Target, a bacterial HTH arsR-type domain-containing protein: MGAQLVKDKDSILQRYARVLKVLGNPLRLKIVTALMEKRCRVGKLTDCVNEKLPIISQQIAILRKEGLIEGDRDKNSIKYRIKDRFTKNLIQFVLKELNKENDY

Starting nanobody, with both chains numbered sequentially: QVQLVESGGGLVQAGGSLRLSCTASGYTGTFDLMAWYRQAPGKERELVAAIDSGGVALYADSVKGRFTISRDNTKNTVSLQMDSLKPEDTAVYYCNAGDFSDNPDIVNSFWGQGTQVTVSS

This is the structural model for those sequences.
């Protein structure tokens, strides 16, 4: 009946709310925006976000467990990319807004 | 009660290899993150390598290309293969394992007692 449609919409909203909760941490948001801009690799994130490697390692593991990013093997290193389309679109919007702030 | 027990440390000449192993007991489930740290006399403890439950690893710059971290989720073990060892790698090596709560800002972690690695020149 209408239960399947309501269930799908409610489940999608719950997923979006979780993504927003995970990204509602300044360090995780900073990491994900850095990955979107491709301005630093994971091995360079300590400099890009001014944090120590153990903390970065922990945040990457959280982002992967939550399904927001994924790692692709590249021989002797791992490249991370944003996995979730909602997250990708959200981060693109965040970056667009940040550029507007810089214009002022 | 969660206990982490390291093994595999010892004395080795420069250029040699060692394999460290750490097994957790008293934990049901899979740790979200397992890691090796080291602390040399008079220095702060530093991360050597970490590996998440999906097998994705991160390394300190000082060990990249020489050390390899791996884990077995079914046995709750983490290992560190250390090749091309240098005297600078001499330290007590500590196993670390943790899980993330439903609140992603809260992390529970556990430490082993450490195993000595000594690299002679």
């Amino acid at each position: 009946m209408g239960a399947q449609l309501v269930k799908d919409k409610d489940s999608i909203l719950q997923r979006y709310a979780r993504v927003l909760k995970v990204l509602g941490n300044p360090l995780r948001l900073k990491i994900v925006t850095a990955l979107m801009e491709k301005r630093c690799r994971v091995g360079k994130l300590t400099d890009c976000v001014n944090e120590k490697l153990p903390i970065i390692s922990q945040q990457i593991a959280i982002l992967r467990k939550e399904g927001l990013i994924e790692g692709d093997r590249d021989k002797n290193s791992i490249k991370y990319r944003i996995k979730d389309r909602f997250t990708k679109n959200l981060i693109q919007f965040v970056l667009k807004e940040l550029n507007k702030e810089n214009d002022y | 009660q969660v206990q982490l027990v390291e093994s595999g440390g010892g004395l080795v000449q420069a250029g040699g290899s060692l394999r460290l192993s750490c097994t957790a007991s008293g934990y049901t489930g899979t740790f979200d993150l397992m890691a090796w740290y080291r602390q040399a006399p008079g220095k702060e403890r530093e991360l050597v390598a970490a590996i998440d439950s999906g097998g994705v690893a991160l390394y300190a710059d000082s060990v990249k290309g020489r050390f390899t971290i791996s884990r077995d989720n079914t046995k709750n073990t983490v290992s560190l293969q250390m090749d091309s060892l240098k005297p600078e790698d001499t330290a007590v090596y500590y196993c670390n394992a943790g899980d993330f709560s439903d609140n992603p800002d809260i992390v529970n972690s556990f430490w082993g007692q450490g195993t000595q690695v000594t690299v002679s020149s």

All structures and binding effects here come from computation, not experiment.

## Trial 1

What do Leu33Ser in CDR1 and Tyr59Trp in CDR2 do to the starting nanobody?

Predicted binding is weaker, so the starting design remains the parent, the best design so far. Leu33 packs against the target's Gln58, whereas the small, polar serine finds no steady partner. Trp59 only grazes the target, as tyrosine did, so lost packing at 33 is the likelier cause.

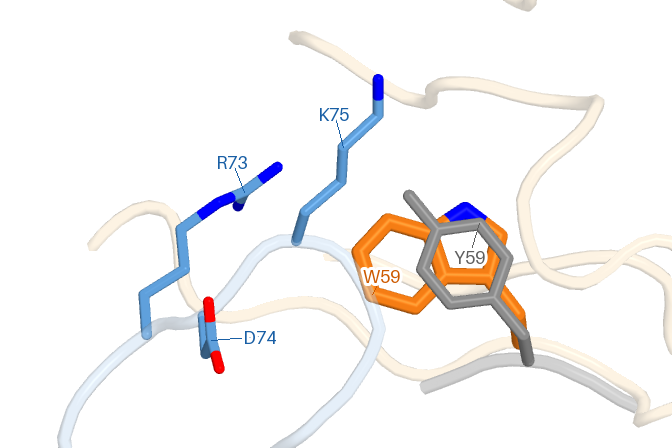
Tyr59Trp near target Arg73, Asp74 and Lys75, with the old side chain gray, the new one orange and target residues blue. These views use one predicted model apiece and draw its polar contacts as dashes; the discussion ignores those that don't recur across predictions.

## Trial 2

How does Gly54Glu in CDR2 fare with Asp102Tyr and Pro104Lys in CDR3?

The variant ranks far lower and cannot be placed reliably on the target. In the parent, Pro104 rests against target Arg28 and the backbone of Asp102 hydrogen-bonds to target Arg18. Removing an acid and adding a lysine beside these arginines may be electrostatically unfavorable.

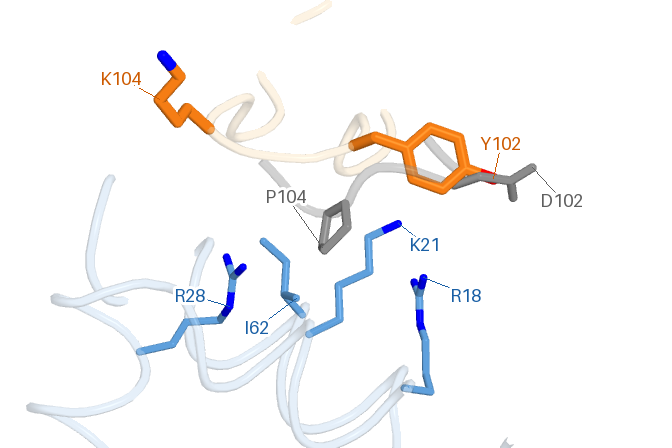
Asp102Tyr and Pro104Lys overlaid on the parent's pose, near target Arg18, Lys21, Arg28 and Ile62.

## Trial 3

What follows from Val56Tyr in CDR2 and Asp105Tyr in CDR3?

The pair is predicted to diminish binding. Val56 originally packs against target Arg64, Ile78 and Tyr80, while Asp105 makes a salt bridge with Arg28 and a hydrogen bond with Asn25. The variant docks differently, with Tyr56 on target Lys52, Pro54 and Ile55, and Tyr105 on Leu35, Lys38, Lys79 and Tyr80. Losing the salt bridge may release the original pose.

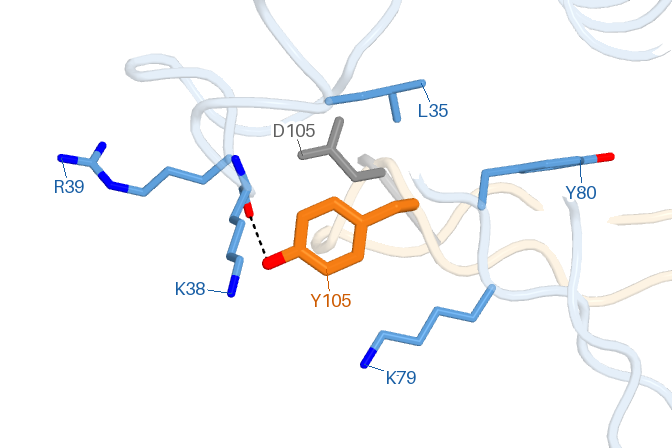
Asp105Tyr with the old binder overlaid on the new pose, near target Leu35, Lys38, Lys79 and Tyr80.

## Trial 4

What happens when CDR3 takes Phe100Leu and Asp102Tyr?

Predicted binding is much weaker, and no dependable pose emerges. Phe100 covers target Ala61 and Ile62, a nonpolar patch that the smaller leucine may fill less well. Asp102Tyr also features in trial 2, however, and could be responsible.

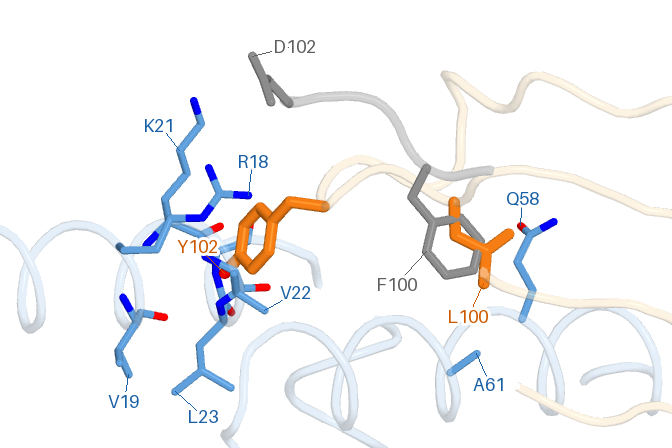
Phe100Leu and Asp102Tyr overlaid on the parent's pose, near target Arg18, Lys21, Val22, Gln58 and Ala61.

## Trial 5

How do Gly54Tyr and Leu58Val, both in CDR2, compare with the parent?

They rank far lower, leaving the binder's position uncertain. Gly54 lies just within reach of target Arg64, and Leu58 packs on target Ser57. A ring may crowd the loop where glycine fits, or the shorter valine may fall short of Ser57.

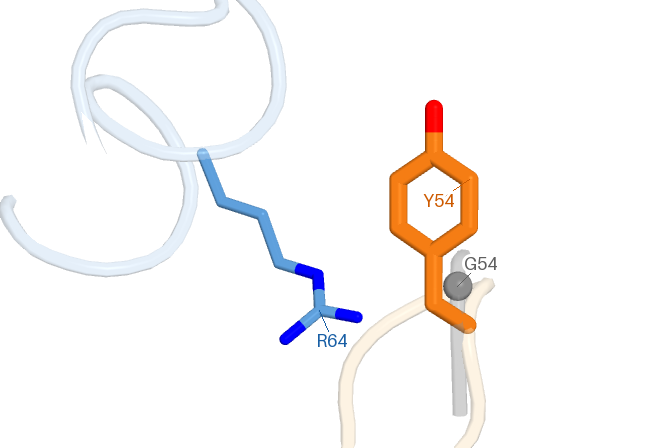
Gly54Tyr beside target Arg64.

## Trial 6

What is the effect of Asp52Asn in CDR2 with Asp102Ile in CDR3?

It is predicted to be strongly deleterious, and the model settles on no trustworthy complex. Asp52 forms a salt bridge with target Arg64, which asparagine, similar in shape but neutral, cannot reproduce. Isoleucine removes another negative charge near target Arg18, so either loss may matter.

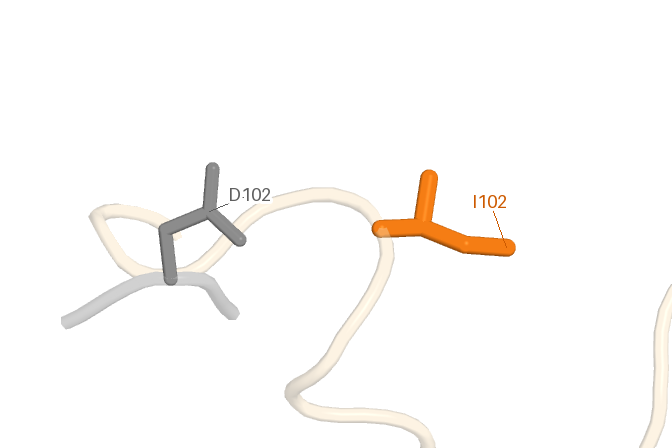
Asp102Ile overlaid on the parent's pose, with no target residue close enough to draw.

## Trial 7

What about Asp52Tyr with Val107Leu in CDR3?

This variant is predicted to bind far worse, again without a credible pose. Val107 packs against target Gln58, and leucine is a modest enlargement. Trading the salt bridge to target Arg64 for a bulky, neutral ring seems the greater disruption.

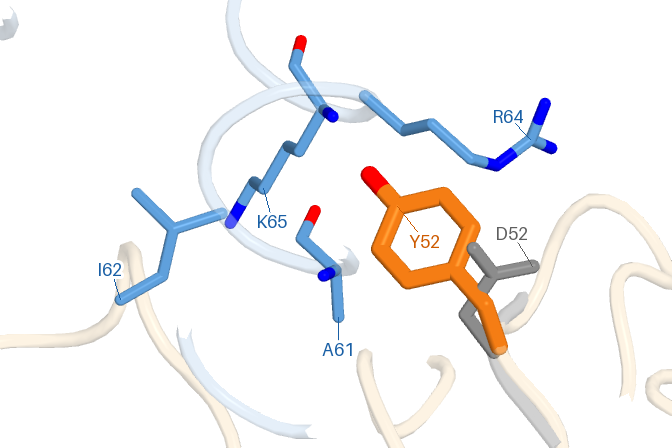
Asp52Tyr overlaid on the parent's pose, near target Ala61, Ile62, Arg64 and Lys65.

## Trial 8

How does the nanobody respond to Asp32Tyr in CDR1 and Val56Met in CDR2?

Predicted binding is stronger, and this variant becomes the parent. Tyr32 gives up the salt bridge to target Lys65 but packs on Gln58, Ala61 and Ile62, while the binder's Phe100 trades Ala61 for Lys65. Met56 keeps valine's contacts with target Arg64, Ile78 and Tyr80 and adds Gly71. Its long, flexible side chain may suit this surface, though either mutation could supply the gain.

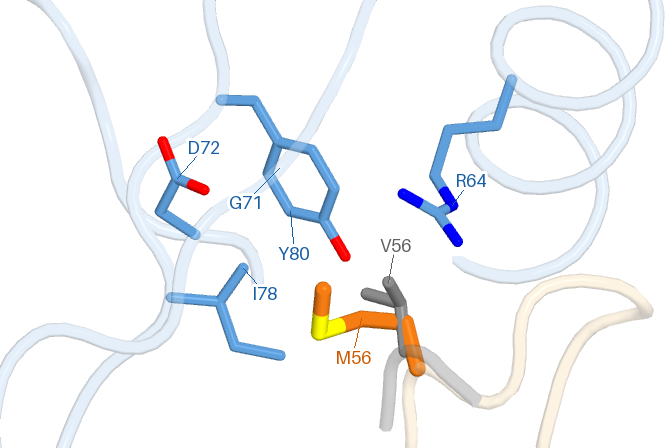
Val56Met among target Arg64, Gly71, Asp72, Ile78 and Tyr80.

## Trial 9

What comes of the reversion Tyr32Asp together with Asp99Arg in CDR3?

The pair is predicted to boost binding, giving a new parent that carries Met56 and Arg99. Asp32 recovers its salt bridge with target Lys65. Neither residue at 99 touches the target steadily, yet Phe100 regains target Ala61, and Pro104 adds packing on Lys21 and a backbone hydrogen bond to Arg28. Arg99 may reshape CDR3 indirectly, but its effect is not isolated.

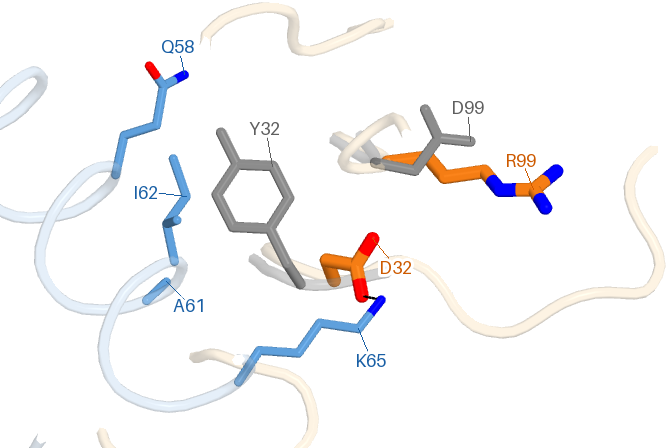
Tyr32Asp and Asp99Arg, with target Gln58, Ala61, Ile62 and Lys65.

## Trial 10

What if CDR2 takes three tyrosines, through Asp52Tyr, Met56Tyr and Ala57Tyr?

The design ranks far lower, with no convincing placement. It loses the acid that pairs with target Arg64 and the methionine lying against Arg64, Gly71 and Ile78. Ala57 only brushes target Ile78, and three nearby rings may also crowd the loop.

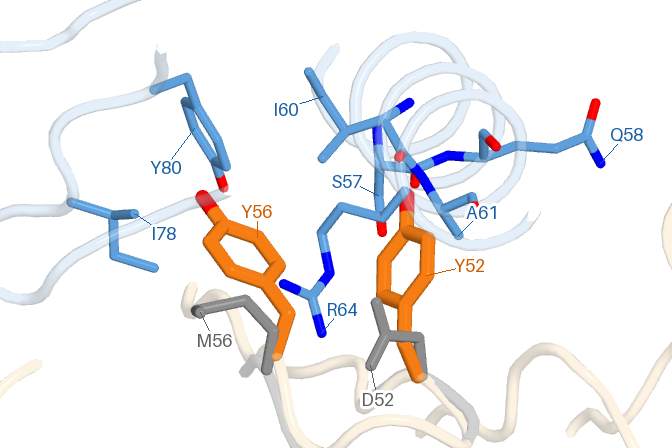
Asp52Tyr and Met56Tyr overlaid on the parent's pose, near target Ala61, Arg64, Ile78 and Tyr80.

## Trial 11

How do the conservative mutations Phe100Trp and Asp105Glu fare?

Predicted binding is much weaker. Both keep their partners: Trp100 packs on target Ala61, Ile62 and Lys65, and Glu105 engages Asn25 and Arg28. However, the binder's Asp102 loses the parent's salt bridge to Arg18, and Pro104 moves from Lys21 and Val22 to Ile62. The larger side chains may displace the loop between them.

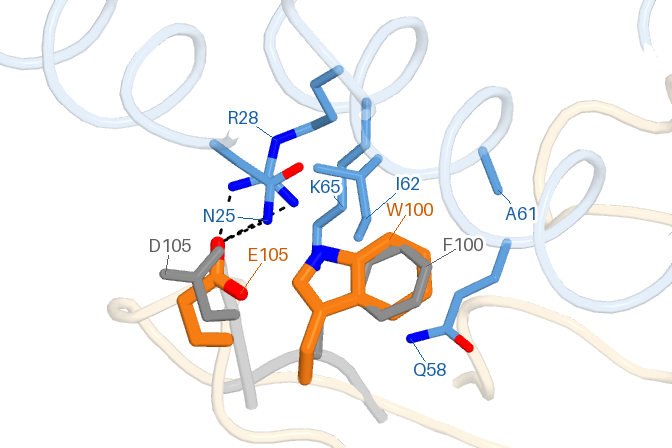
Phe100Trp and Asp105Glu, with target Asn25, Arg28, Ala61, Ile62 and Lys65.

## Trial 12

What does Asp52Glu do alongside Ser101Asn and Asn103Tyr in CDR3?

The combination is predicted to diminish binding greatly. Glu52 preserves the salt bridge to target Arg64, and positions 101 and 103 have little target contact before or after. Yet the binder's Asp105 loses both Asn25 and Arg28, and Pro104 leaves Lys21. Despite a few new contacts elsewhere, this suggests a costly change in CDR3's shape.

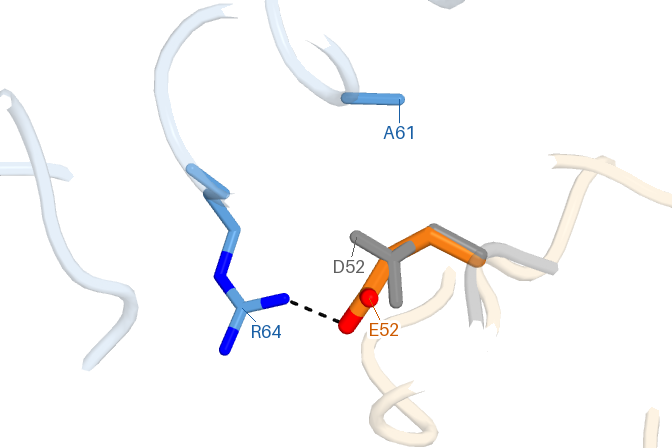
Asp52Glu near target Ala61 and Arg64.

## Trial 13

Where do Leu33Phe and Asp105Pro leave the design?

It is predicted to bind far worse. Phe33 only skims target Gln58, where leucine packs. Pro105 touches target Ile62 but cannot replace aspartate's bonds to Asn25 and Arg28. Proline may also distort CDR3, since Pro104 loses target Lys21 and Val22, and Phe100 loses Lys65.

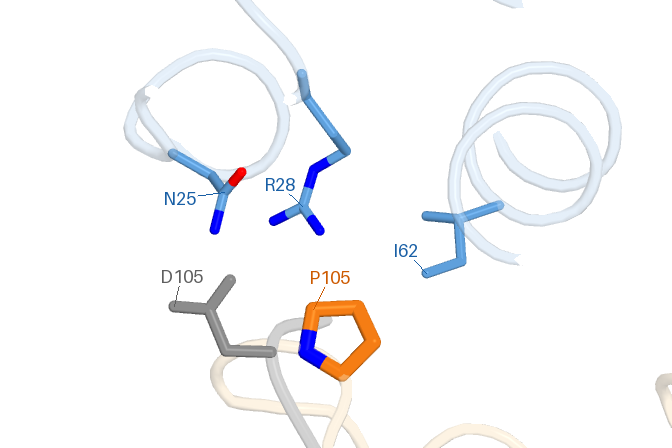
Asp105Pro near target Asn25, Arg28 and Ile62.

## Trial 14

What results from Met56Tyr, Phe100Tyr and Asp102Glu?

The variant ranks far lower. Tyr56 keeps methionine's contacts, adds target Tyr80 and hydrogen-bonds to the Gly71 backbone, while Tyr100 exchanges target Lys65 for Gln58. Glu102 retains the backbone bond to Arg18 but not the salt bridge. Pro104 also loses its hydrogen bond to Arg28, and Val107 its packing on Gln58, so losses along CDR3 may outweigh the additions.

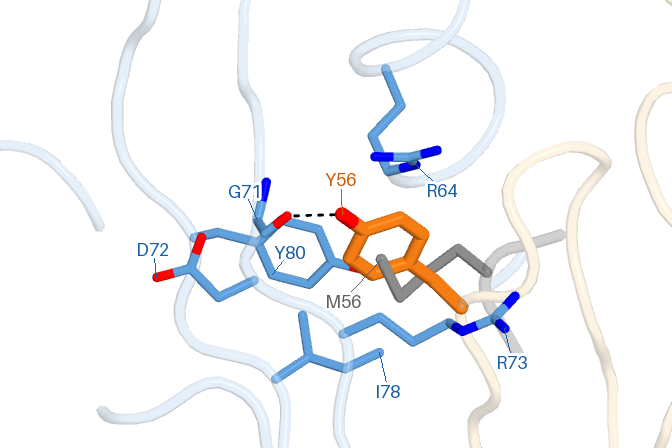
Met56Tyr among target Arg64, Gly71, Ile78 and Tyr80.

## Trial 15

What happens with two glycines, from Asp52Gly and Pro104Gly?

They are predicted to be highly deleterious, and the pose is unresolved. Gly52 cannot pair with target Arg64. Gly104 lacks the ring that packs on target Lys21, Val22 and Arg28, and probably loosens a loop that proline holds in shape.

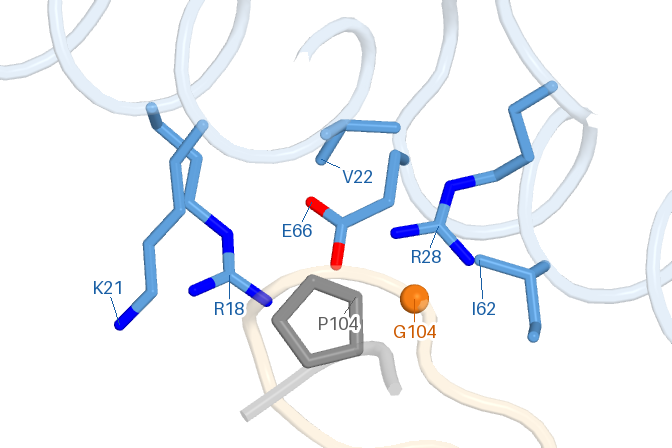
Pro104Gly overlaid on the parent's pose, near target Arg18, Lys21, Val22 and Arg28.

## Trial 16

How does CDR2 respond to Asp52Pro and Gly54His?

Predicted binding is far weaker, with no reliable docking. The acid facing target Arg64 is again removed, and a side chain is added close to that arginine. Proline's constrained backbone and the loss of glycine's flexibility could both alter the loop.

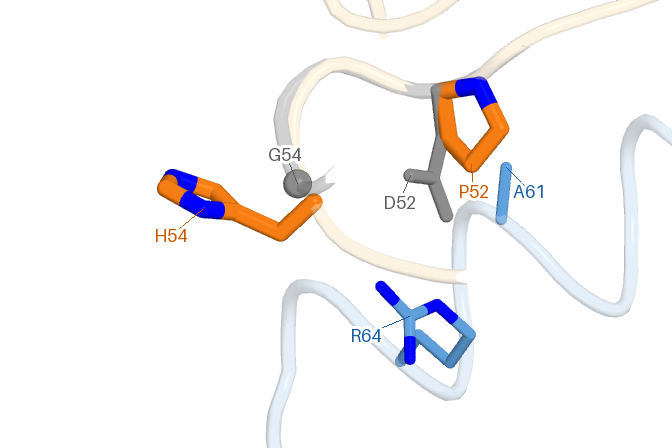
Asp52Pro and Gly54His overlaid on the parent's pose, near target Ala61 and Arg64.

## Trial 17

What do Gly55Phe in CDR2 and Phe100Tyr and Val107Tyr in CDR3 do together?

They are predicted to be beneficial, and all three pass into the new parent. Tyr100 gives up target Ala61 and Lys65 but keeps Ile62, packs on Gln58 and hydrogen-bonds to its backbone. Tyr107 packs on Gln58 as valine did, and Phe55 only grazes target Arg64 and Arg73.

Elsewhere, the binder's Gly54 gains a backbone hydrogen bond to Arg64 and Leu33 reaches Ser57, while Asp102 loses its salt bridge and Pro104 its packing on Arg28. A snugger fit around Gln58 may explain the gain. Phe100Tyr also appears in trial 14, so its value may depend on the accompanying mutations.

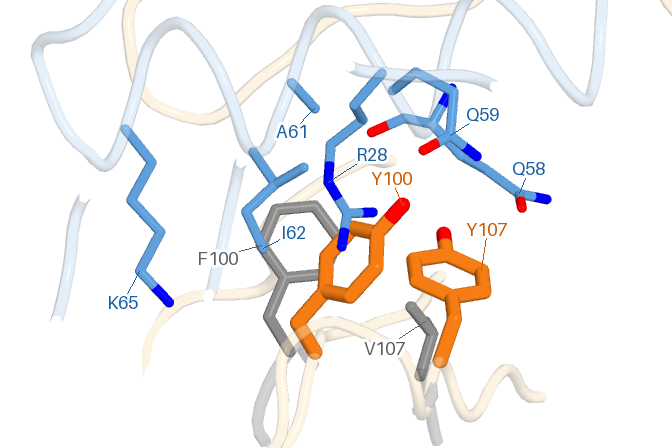
Phe100Tyr and Val107Tyr, with target Gln58, Ala61, Ile62 and Lys65.

## Trial 18

How do Tyr100Glu, Pro104Gln and Asp105Lys affect CDR3's hold on the target?

The variant is predicted to bind worse. Glu100 forms a salt bridge with target Arg28 and keeps Ile62, but abandons Gln58. Gln104 retains only target Lys21, and Lys105, now sharing Arg28's positive charge, has no steady contact. The relocated salt bridge apparently cannot make up for these losses.

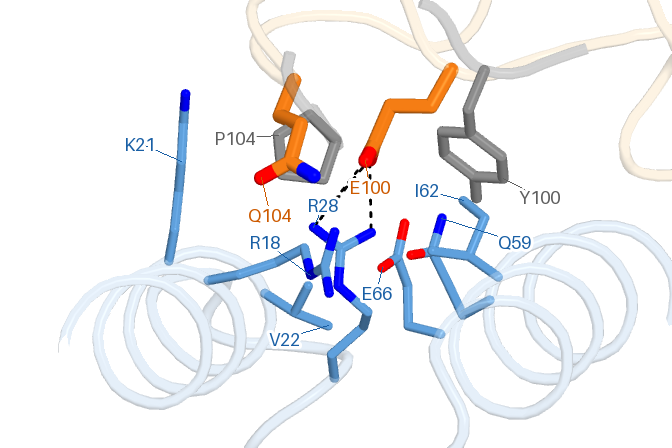
Tyr100Glu and Pro104Gln, with target Lys21, Val22, Arg28 and Ile62.

## Trial 19

What is the effect of Tyr59Thr and Tyr107Met?

The design ranks far lower, so the parent stands. Thr59 loses tyrosine's faint contact with target Leu53. Met107 still packs on target Gln58, but Tyr100 no longer does. The ring at 107 may support Tyr100, although these small contact changes do not fully explain so large a drop.

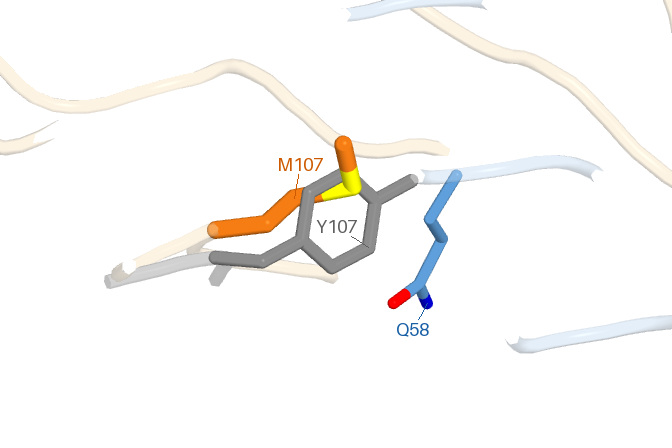
Tyr107Met beside target Gln58.

## What the target wants

The best design comes from trial 17 and carries Gly55Phe, Val56Met, Asp99Arg, Phe100Tyr and Val107Tyr. It ranks far higher than the start, with a confidently predicted interface.

Its sequence: QVQLVESGGGLVQAGGSLRLSCTASGYTGTFDLMAWYRQAPGKERELVAAIDSGFMALYADSVKGRFTISRDNTKNTVSLQMDSLKPEDTAVYYCNAGRYSDNPDIYNSFWGQGTQVTVSS

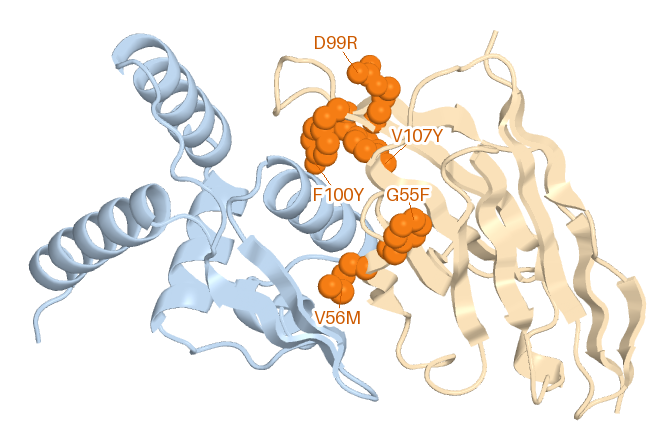
The final complex, with the target pale blue, the binder pale orange and side chains that differ from the start as orange spheres.

Since mutations always come in groups, individual preferences are inferences. The predictions favor aspartates facing the target's basic residues: Asp32 at Lys65, Asp52 at Arg64, Asp102 near Arg18, and Asp105 at Arg28 and Asn25. Every variant replacing Asp52, Asp102 or Asp105 ranks lower, even with glutamate, whereas position 32 also accommodates tyrosine.

For packing, they favor Leu33, Tyr100 and Tyr107 around target Gln58, with Tyr100 also covering Ile62, and flexible Met56 against Arg64, Gly71 and Ile78. The binder's Leu58 rests on target Ser57, and the untested framework residues Tyr37 and Leu47 on Pro54. Phe55 and Arg99 accompany gains without clear contacts of their own.

The predictions also favor keeping Gly54 beside target Arg64 and rigid Pro104 against Lys21 and Val22. They argue against removing the key acids, adding lysine near the target's arginines, or making substitutions, however conservative, that pull CDR3 away from Arg18, Lys21 and Arg28.